# Side-chain variation in a minibinder for LAMTOR3

The target is Ragulator complex protein LAMTOR3 from Thoracicalcarea.

Target sequence: MFECKSIPLLLCSILLLSSIFQHCHLYTALFQDAKKYLENILNGDHGVEGIAIHDKDGCCIVKVSTPACPESAMGVKYLSAFSVLSDQAAKMNMEKNKKIFHMYSKHQVVQFRLDPVILTVVAAASANTGYLSSLDVTLEPLLQRLQPLVRPH

Starting binder sequence: GLRELPIDSGAFQEAVARFKEALIELAGDSDIEARLFEDEDGNRYLLFHLVDVETGEERYVILVFPN

Co-folded model of the target and the binder:
């Protein structure tokens, strides 16, 4: 191995590490801002128990919840079911934002396809479903701020 | 208004079967009935009514298909 080959590889590694560090630091700042924004919605008197934003691969970008939120409602099984349901809907020539409502005895869950992310909202069964259904509009400014940092697919 | 449509397209019936499989994985063993509705604007709503086979707990899952 010659010095010429070693020098370019080392420089490549240093530049990669610097880029990764900058990206992670920026993600941390934006995630803290996003978390505060979402917590304000939880603290509203609307019965919202949890809000999560994931990328299409199921990686959590930001999540907030109260103790009332069932952990399973934002878990891998829910995201997998959403992915399967959304893929089947796409085969039926339905391409836009999709809303899926899950109505339980104690909770409601609304899932939104907001490419490139998935928005999940968990609320009390008594919460106003119309309000919950509008949260994609309410959160649009936040989602736009997050888009440049969401990994492209 | 909201009108009910039959689920009689072969592709739609296959999609409904796959939706039921995903819902059983999510919610556990349930009796699942699927119903299809259309509004005045042509938006379609696929409603699944789930009844847990052990507890009798009822759930509804509604997929919205905009026109």
């Amino acid at each position: 191995m010659f010095e010429c080959k070693s020098i370019p590889l080392l420089l490549c590694s240093i530049l990669l590490l610097s880029s990764i560090f900058q990206h992670c630091h920026l993600y941390t700042a934006l995630f803290q801002d996003a978390k505060k924004y979402l917590e304000n919605i939880l603290n509203g008197d609307h019965g919202v128990e949890g809000i999560a934003i994931h990328d299409k691969d199921g990686c959590c970008i930001v999540k907030v919840s109260t103790p009332a939120c069932p952990e399973s409602a934002m878990g891998v099984k829910y995201l997998s079911a959403f992915s399967v349901l959304s893929d089947q809907a796409a085969k039926m020539n339905m391409e836009k934002n999709k809303k899926i409502f899950h109505m339980y005895s104690k909770h409601q869950v609304v899932q939104f396809r907001l490419d490139p992310v998935i928005l999940t909202v968990v609320a009390a069964a008594s919460a106003n479903t119309g309000y919950l259904s509008s949260l994609d509009v309410t959160l649009e400014p936040l989602l736009q701020r997050l888009q440049p940092l969401v990994r492209p697919h | 208004g909201l009108r009910e449509l039959p689920i009689d397209s072969g592709a739609f019936q296959e999609a409904v079967a796959r939706f039921k499989e995903a819902l059983i994985e999510l919610a556990g063993d349930s009796d699942i009935e699927a119903r299809l509705f259309e509004d005045e604007d042509g938006n379609r709503y696929l409603l699944f009514h789930l009844v847990d086979v052990e507890t009798g707990e009822e759930r509804y899952v509604i997929l919205v298909f905009p026109n």

All structures and changes in binding described here are computed predictions, and none has been checked by experiment.

## 1. Glutamate 58 to asparagine

Glu58, on the binder's third strand, only grazes target Met103. With asparagine there, predicted affinity is essentially unchanged, and the starting design remains the incumbent. Asn58 brushes target Met103 and Ser105, probably too lightly to matter.

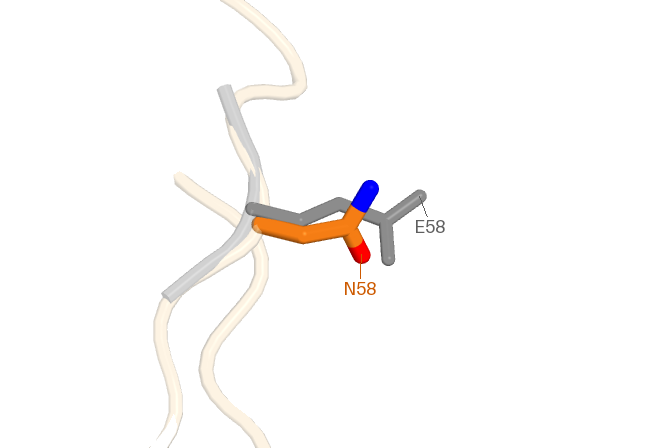
Glutamate 58 to asparagine, with the old side chain gray and the new one orange; target residues, blue in close-ups, are too distant to appear here. Each close-up shows one of several predicted models, with close polar atoms joined by dashes; only those that persist from model to model count as bonds in the text.

## 2. Phenylalanine 19 to histidine and glutamate 57 to histidine

Phe19, on the binder's first helix, rests against target Leu85, Gln88 and Met92, while Glu57 on the third strand skims target Ser105. The calculation disfavors the pair, and the incumbent stays.

His19 hydrogen-bonds to the backbone of target Leu85 and keeps Gln88 but loses Met92, while His57 has no stable partner. Contacts gained elsewhere do not compensate. A polar ring may suit this largely nonpolar patch poorly, although the mutations are not separated.

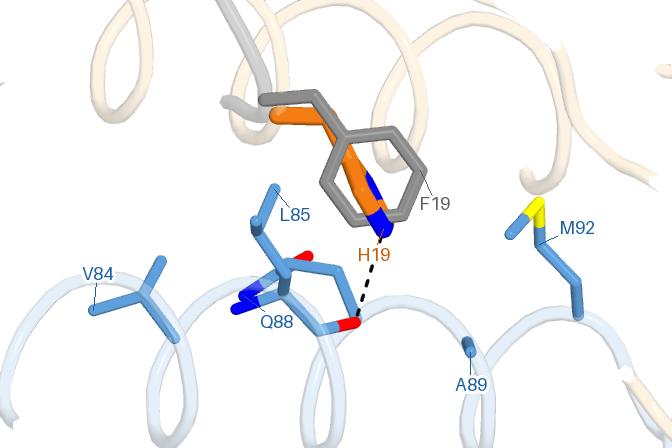
Phenylalanine 19 to histidine, with target Val84, Leu85, Gln88, Ala89 and Met92.

## 3. Glutamate 58 to lysine

This mutation reverses the charge of binder Glu58, which lies at the fringe of target Met103. It is expected neither to help nor to hurt, and is not kept. Lysine makes the same faint contact, suggesting that charge matters little here.

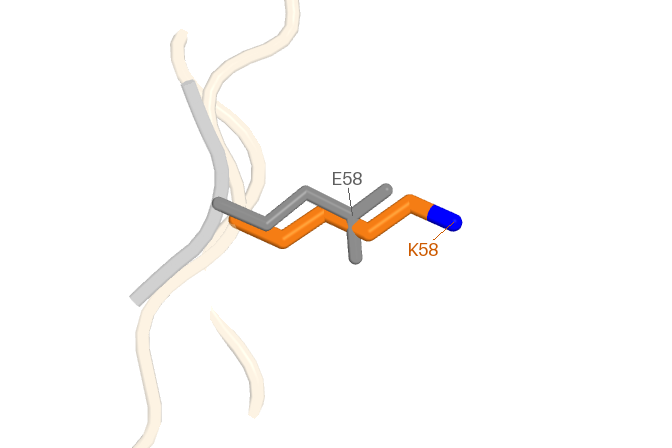
Glutamate 58 to lysine, with no target residue near enough to draw.

## 4. Phenylalanine 12 to tryptophan and phenylalanine 65 to tryptophan

The binder's helical Phe12 contacts target Met92, and Phe65 on its third strand meets target Ala89 and Met94. Enlarging both rings leaves predicted affinity about level, so the incumbent stands. Trp12 additionally reaches target Met94, and Trp65 target Asn97. Either the added contact is worth little or the two effects cancel.

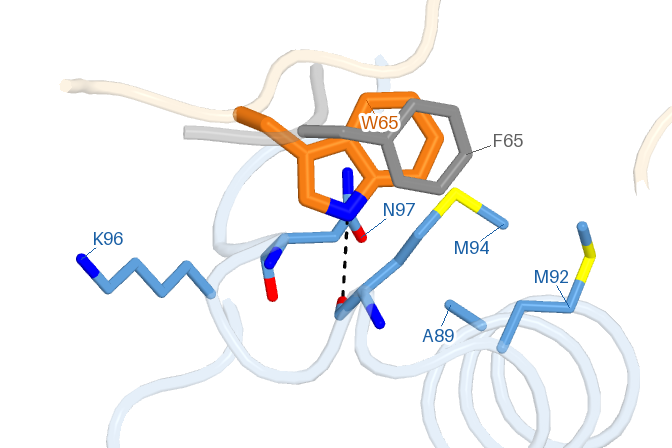
Phenylalanine 65 to tryptophan, with target Ala89, Met92, Met94, Lys96 and Asn97.

## 5. Alanine 15 to tyrosine and glutamate 57 to glutamine

Ala15 on the binder helix sits against target Met92, and binder Glu57 lightly touches target Ser105. This design is expected to be a weaker binder and is set aside. Tyr15 still meets target Met92, while Gln57 has no lasting contact. The large ring may crowd the facing helices, but the second mutation could contribute.

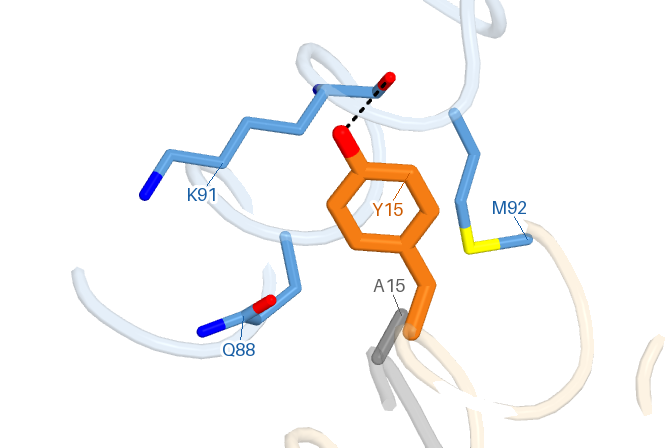
Alanine 15 to tyrosine, with target Gln88, Lys91 and Met92.

## 6. Phenylalanine 19 to isoleucine

A branched aliphatic side chain replaces the binder ring that touches target Leu85, Gln88 and Met92. Predicted affinity rises sharply, and this design becomes the incumbent.

Ile19 retains target Leu85 and Gln88 but gives up Met92. Binder Ala15, Leu23 and Arg44 gain contacts with target Gln88, Leu85 and Met94, respectively. A smaller side chain that remains hydrophobic plausibly lets its neighbors settle against the target.

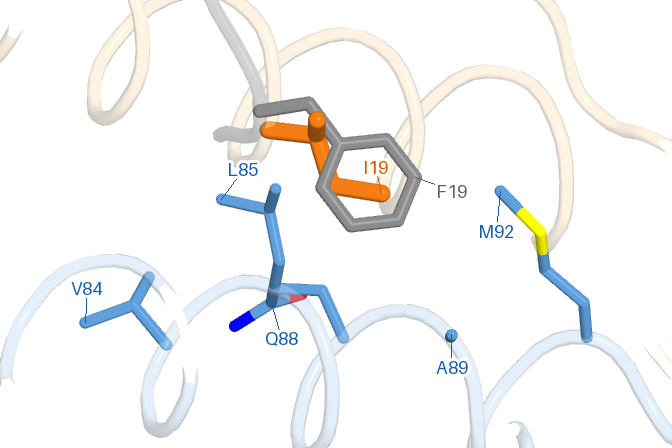
Phenylalanine 19 to isoleucine, with target Val84, Leu85, Gln88, Ala89 and Met92.

## 7. Alanine 15 to asparagine and tyrosine 60 to glycine

Binder Ala15 now touches target Gln88 and Met92. Tyr60, on the binder's third strand, lies against target Met103 and shares a backbone hydrogen bond with it. Together the mutations are expected to reduce affinity greatly, and neither is retained.

Asn15 trades target Gln88 for Lys91, bonding to its backbone. Gly60 keeps the strand hydrogen bond but loses the side-chain contact, and binder Leu63 parts from target Leu85 and Asn97. Crowding at position 15, a more flexible strand, or both could be responsible.

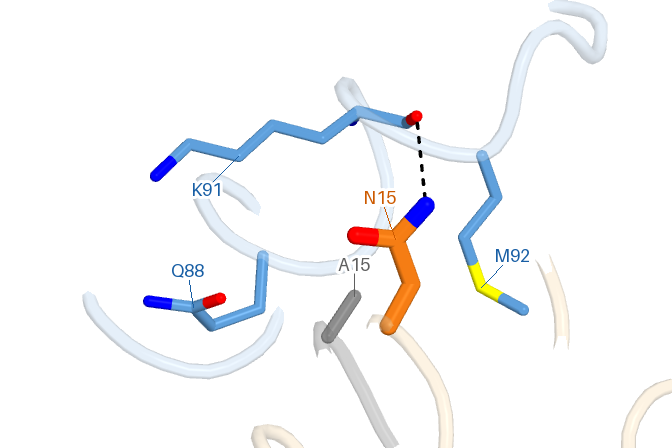
Alanine 15 to asparagine, with target Gln88, Lys91 and Met92.

## 8. Arginine 44 to lysine and arginine 59 to serine

Arg44, on the binder's second strand, contacts target Met94, and Arg59, on its third, contacts target Tyr104. The combination is favored by the calculation, and both mutations join Ile19 in the incumbent. Lys44 and Ser59 keep the same partners, so the contacts neither explain the gain nor assign it to one mutation.

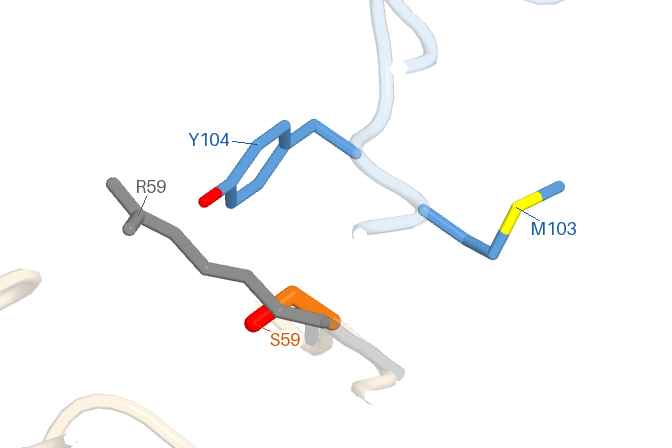
Arginine 59 to serine, with target Met103 and Tyr104.

## 9. Valine 61 to isoleucine

Val61, on the binder's third strand, nestles against target His102. Adding a single carbon is expected to hurt severely, so valine stays.

Ile61 makes only glancing contacts with target Leu85, Ile100, Phe101 and His102. Binder Leu26 loses target Lys77, and binder Arg18 approaches the like-charged target Lys91. The extra bulk may shift the binder out of a close fit.

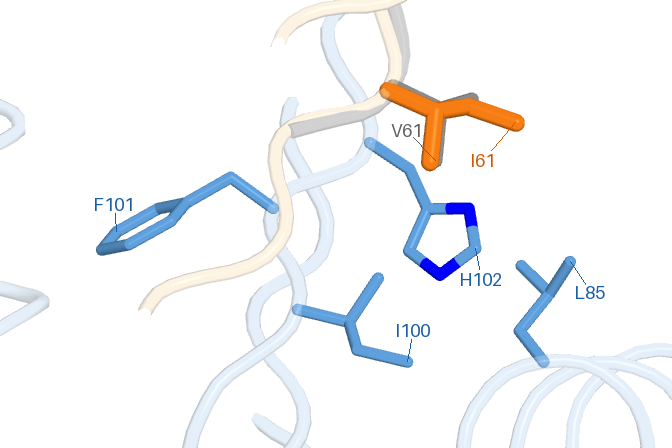
Valine 61 to isoleucine, with target Leu85, Ile100, Phe101 and His102.

## 10. Alanine 15 to lysine

The methyl group of binder Ala15, beside target Gln88 and Met92, gives way to a long, charged chain. Predicted affinity falls steeply, and the incumbent holds.

Lys15 contacts target Lys91 and Met92, while binder Leu63 loses target Asn97. Charge repulsion may contribute, but limited room would also account for the designs carrying tyrosine and asparagine here.

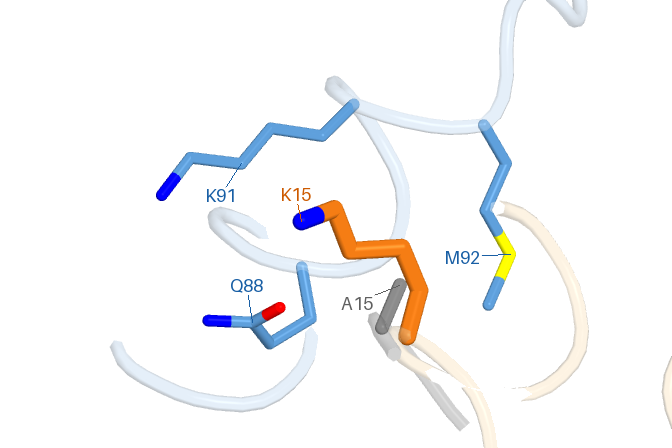
Alanine 15 to lysine, with target Gln88, Lys91 and Met92.

## 11. Aspartate 29 to proline

Asp29 occupies a binder loop and has no persistent contact with the target. The calculation is about indifferent to proline, which is not adopted. Pro29 also stays clear of the target, which probably explains the lack of effect.

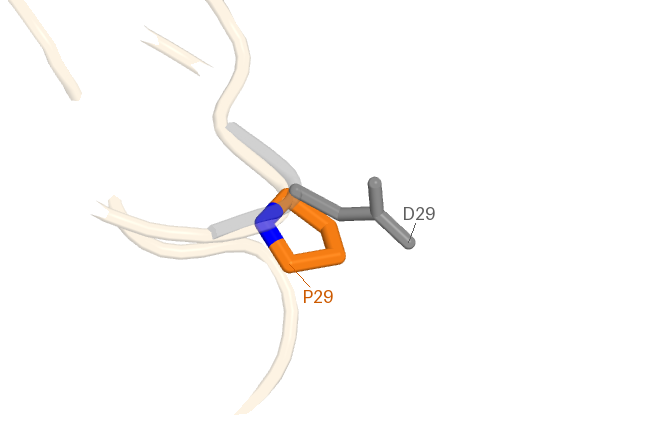
Aspartate 29 to proline, with no target residue close enough to show.

## 12. Alanine 22 to methionine

Ala22 on the binder helix faces target Val84. Methionine is expected to reduce affinity and is not carried forward. It spreads across target Ala81, Val84 and Leu85, but binder Phe12 loses target Met94 and binder Leu63 loses target Asn97. The longer side chain may gain local contact at the expense of the wider fit.

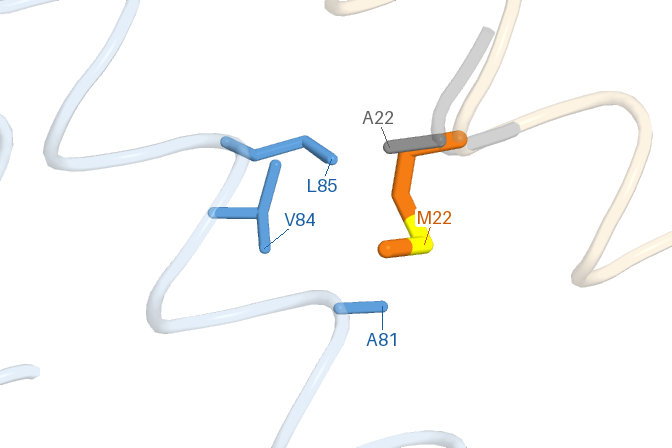
Alanine 22 to methionine, with target Ala81, Val84 and Leu85.

## 13. Arginine 18 to asparagine

The binder's helical Arg18 leans on target Gln88. Predicted affinity hardly moves with asparagine, leaving the incumbent in place. Asn18 preserves the contact and adds a hydrogen bond to the same glutamine, which may merely replace bonds to water.

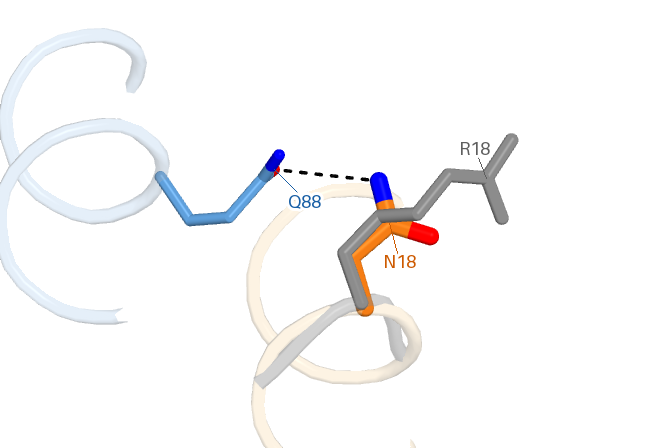
Arginine 18 to asparagine, with target Gln88.

## 14. Phenylalanine 12 to serine

In the incumbent, Phe12 on the helix touches target Met92 and Met94. The serine variant is expected to be a stronger binder and becomes the new incumbent.

Ser12 keeps only target Met92, but binder Val16 now reaches that methionine too, and binder Ile19 gains target Ala89. Removing the ring may let the helix seat more closely, consistent with the lack of benefit from the design containing Trp12.

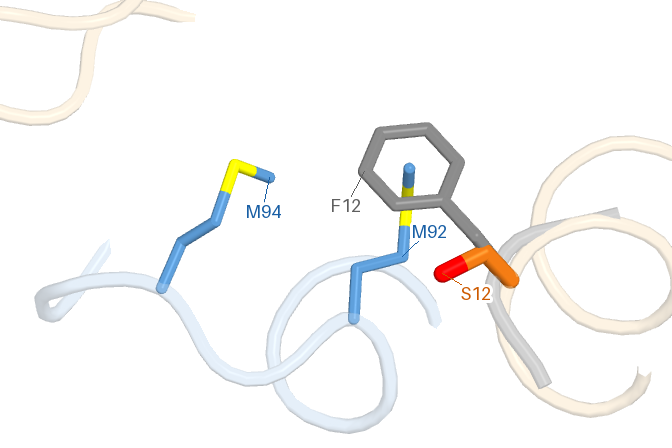
Phenylalanine 12 to serine, with target Met92 and Met94.

## 15. Glutamate 57 to aspartate

Binder Glu57 now forms a hydrogen bond with target Ser105. Shortening it has no appreciable effect on predicted affinity, and glutamate is retained. Asp57 loses steady contact with the target, so this peripheral bond appears to contribute little.

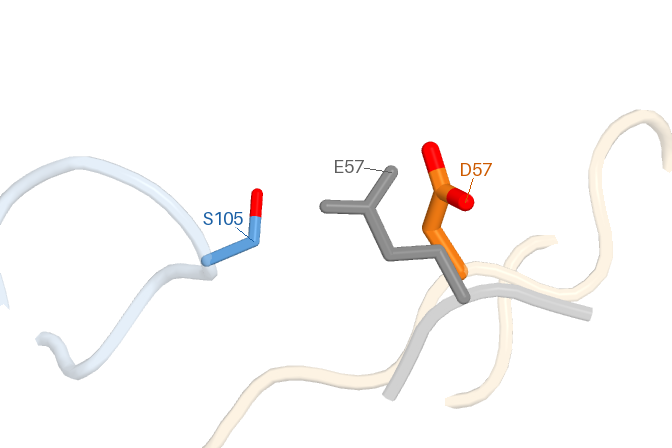
Glutamate 57 to aspartate, with target Ser105.

## 16. Leucine 46 to isoleucine and valine 61 to leucine

Leu46, on the binder's second strand, contacts target Met92, while binder Val61 meets target His102. The calculation strongly disfavors this design, and both mutations are dropped.

Ile46 keeps its partner, and Leu61 extends to target Leu85 and Ile100 as well as His102. However, binder Leu36 loses target Met94, and binder Leu63 loses target Asn97. Overfilling position 61 would agree with design 9, although Ile46 may share the responsibility.

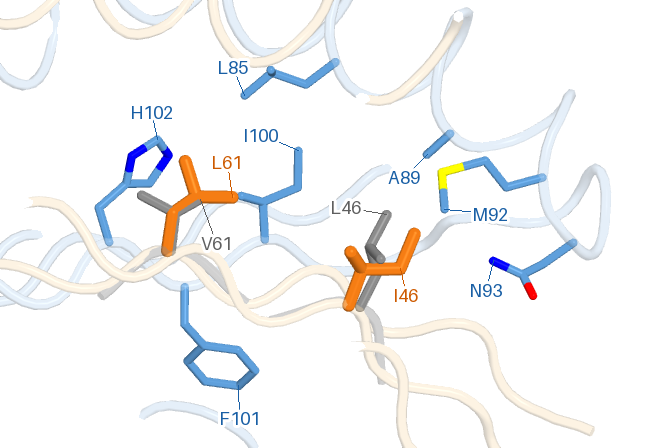
Valine 61 to leucine and leucine 46 to isoleucine, with target residues including Leu85, Met92, Ile100 and His102.

## 17. Alanine 15 to serine

This mutation adds a hydroxyl to binder Ala15, next to target Gln88 and Met92. The design is expected to bind about as well as the incumbent, which remains.

Ser15 hydrogen-bonds to target Gln88, and binder Gly10 gains a backbone bond with target Asn93. Target Met92 exchanges binder Ser12 and Val16 for Ala11 and Phe65, while binder Ile19 loses target Ala89. Serine seems small enough to fit, with gains and losses roughly balancing.

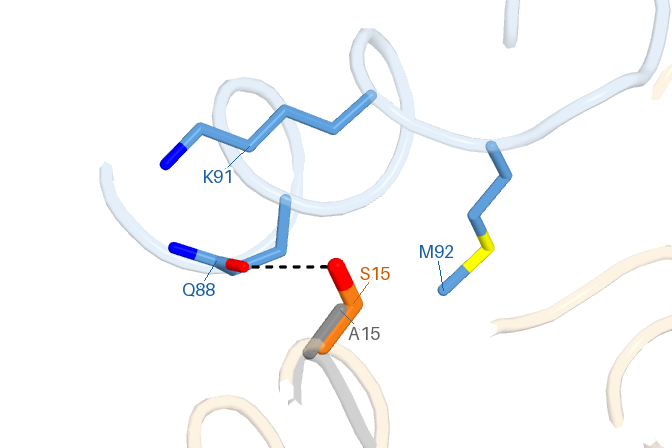
Alanine 15 to serine, with target Gln88, Lys91 and Met92.

## What the predictions favor

The best overall is design 14, which is expected to be a far stronger binder than the start and has a confidently modelled interface. It combines phenylalanine 12 to serine, phenylalanine 19 to isoleucine, arginine 44 to lysine and arginine 59 to serine.

Final binder sequence: GLRELPIDSGASQEAVARIKEALIELAGDSDIEARLFEDEDGNKYLLFHLVDVETGEESYVILVFPN

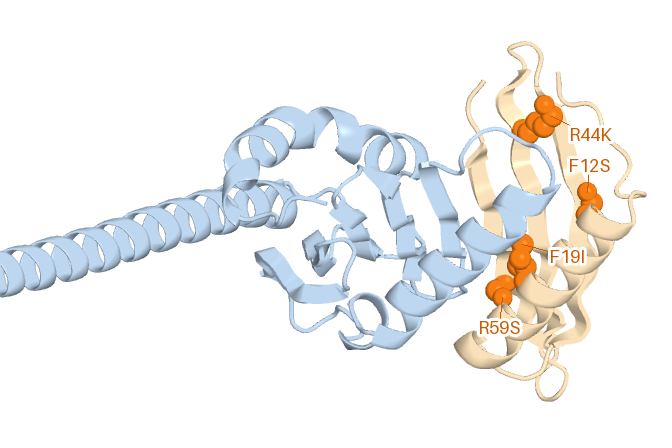
The final complex, with the target pale blue, the binder pale orange and the side chains that differ from the start as orange spheres.

Two binder elements carry most of the modelled interface. The third strand pairs with target Lys98, Lys99, Phe101 and Met103 through the backbones of binder Tyr60, Ile62 and Val64, while binder Val61, Leu63 and Phe65 supply nonpolar contact. The helix lays binder Ala15, Val16, Ile19, Ala22, Leu23 and Leu26 along the target surface from Lys77 to Met92.

On the binder, the predictions favor a compact hydrophobic side chain at 19, serine over phenylalanine at 12, alanine or serine at 15, alanine at 22 and valine at 61. Lys44 and Ser59 are favored as a pair, while the single mutations at 18, 29, 57 and 58 make little difference. The calculations argue against extra bulk at 15, 22 and 61 and, less certainly because they come in paired mutations, against histidine at 19 and glycine at 60. Overall they favor side chains small enough for helix and strand to sit against the target together, even where larger ones would touch more of it.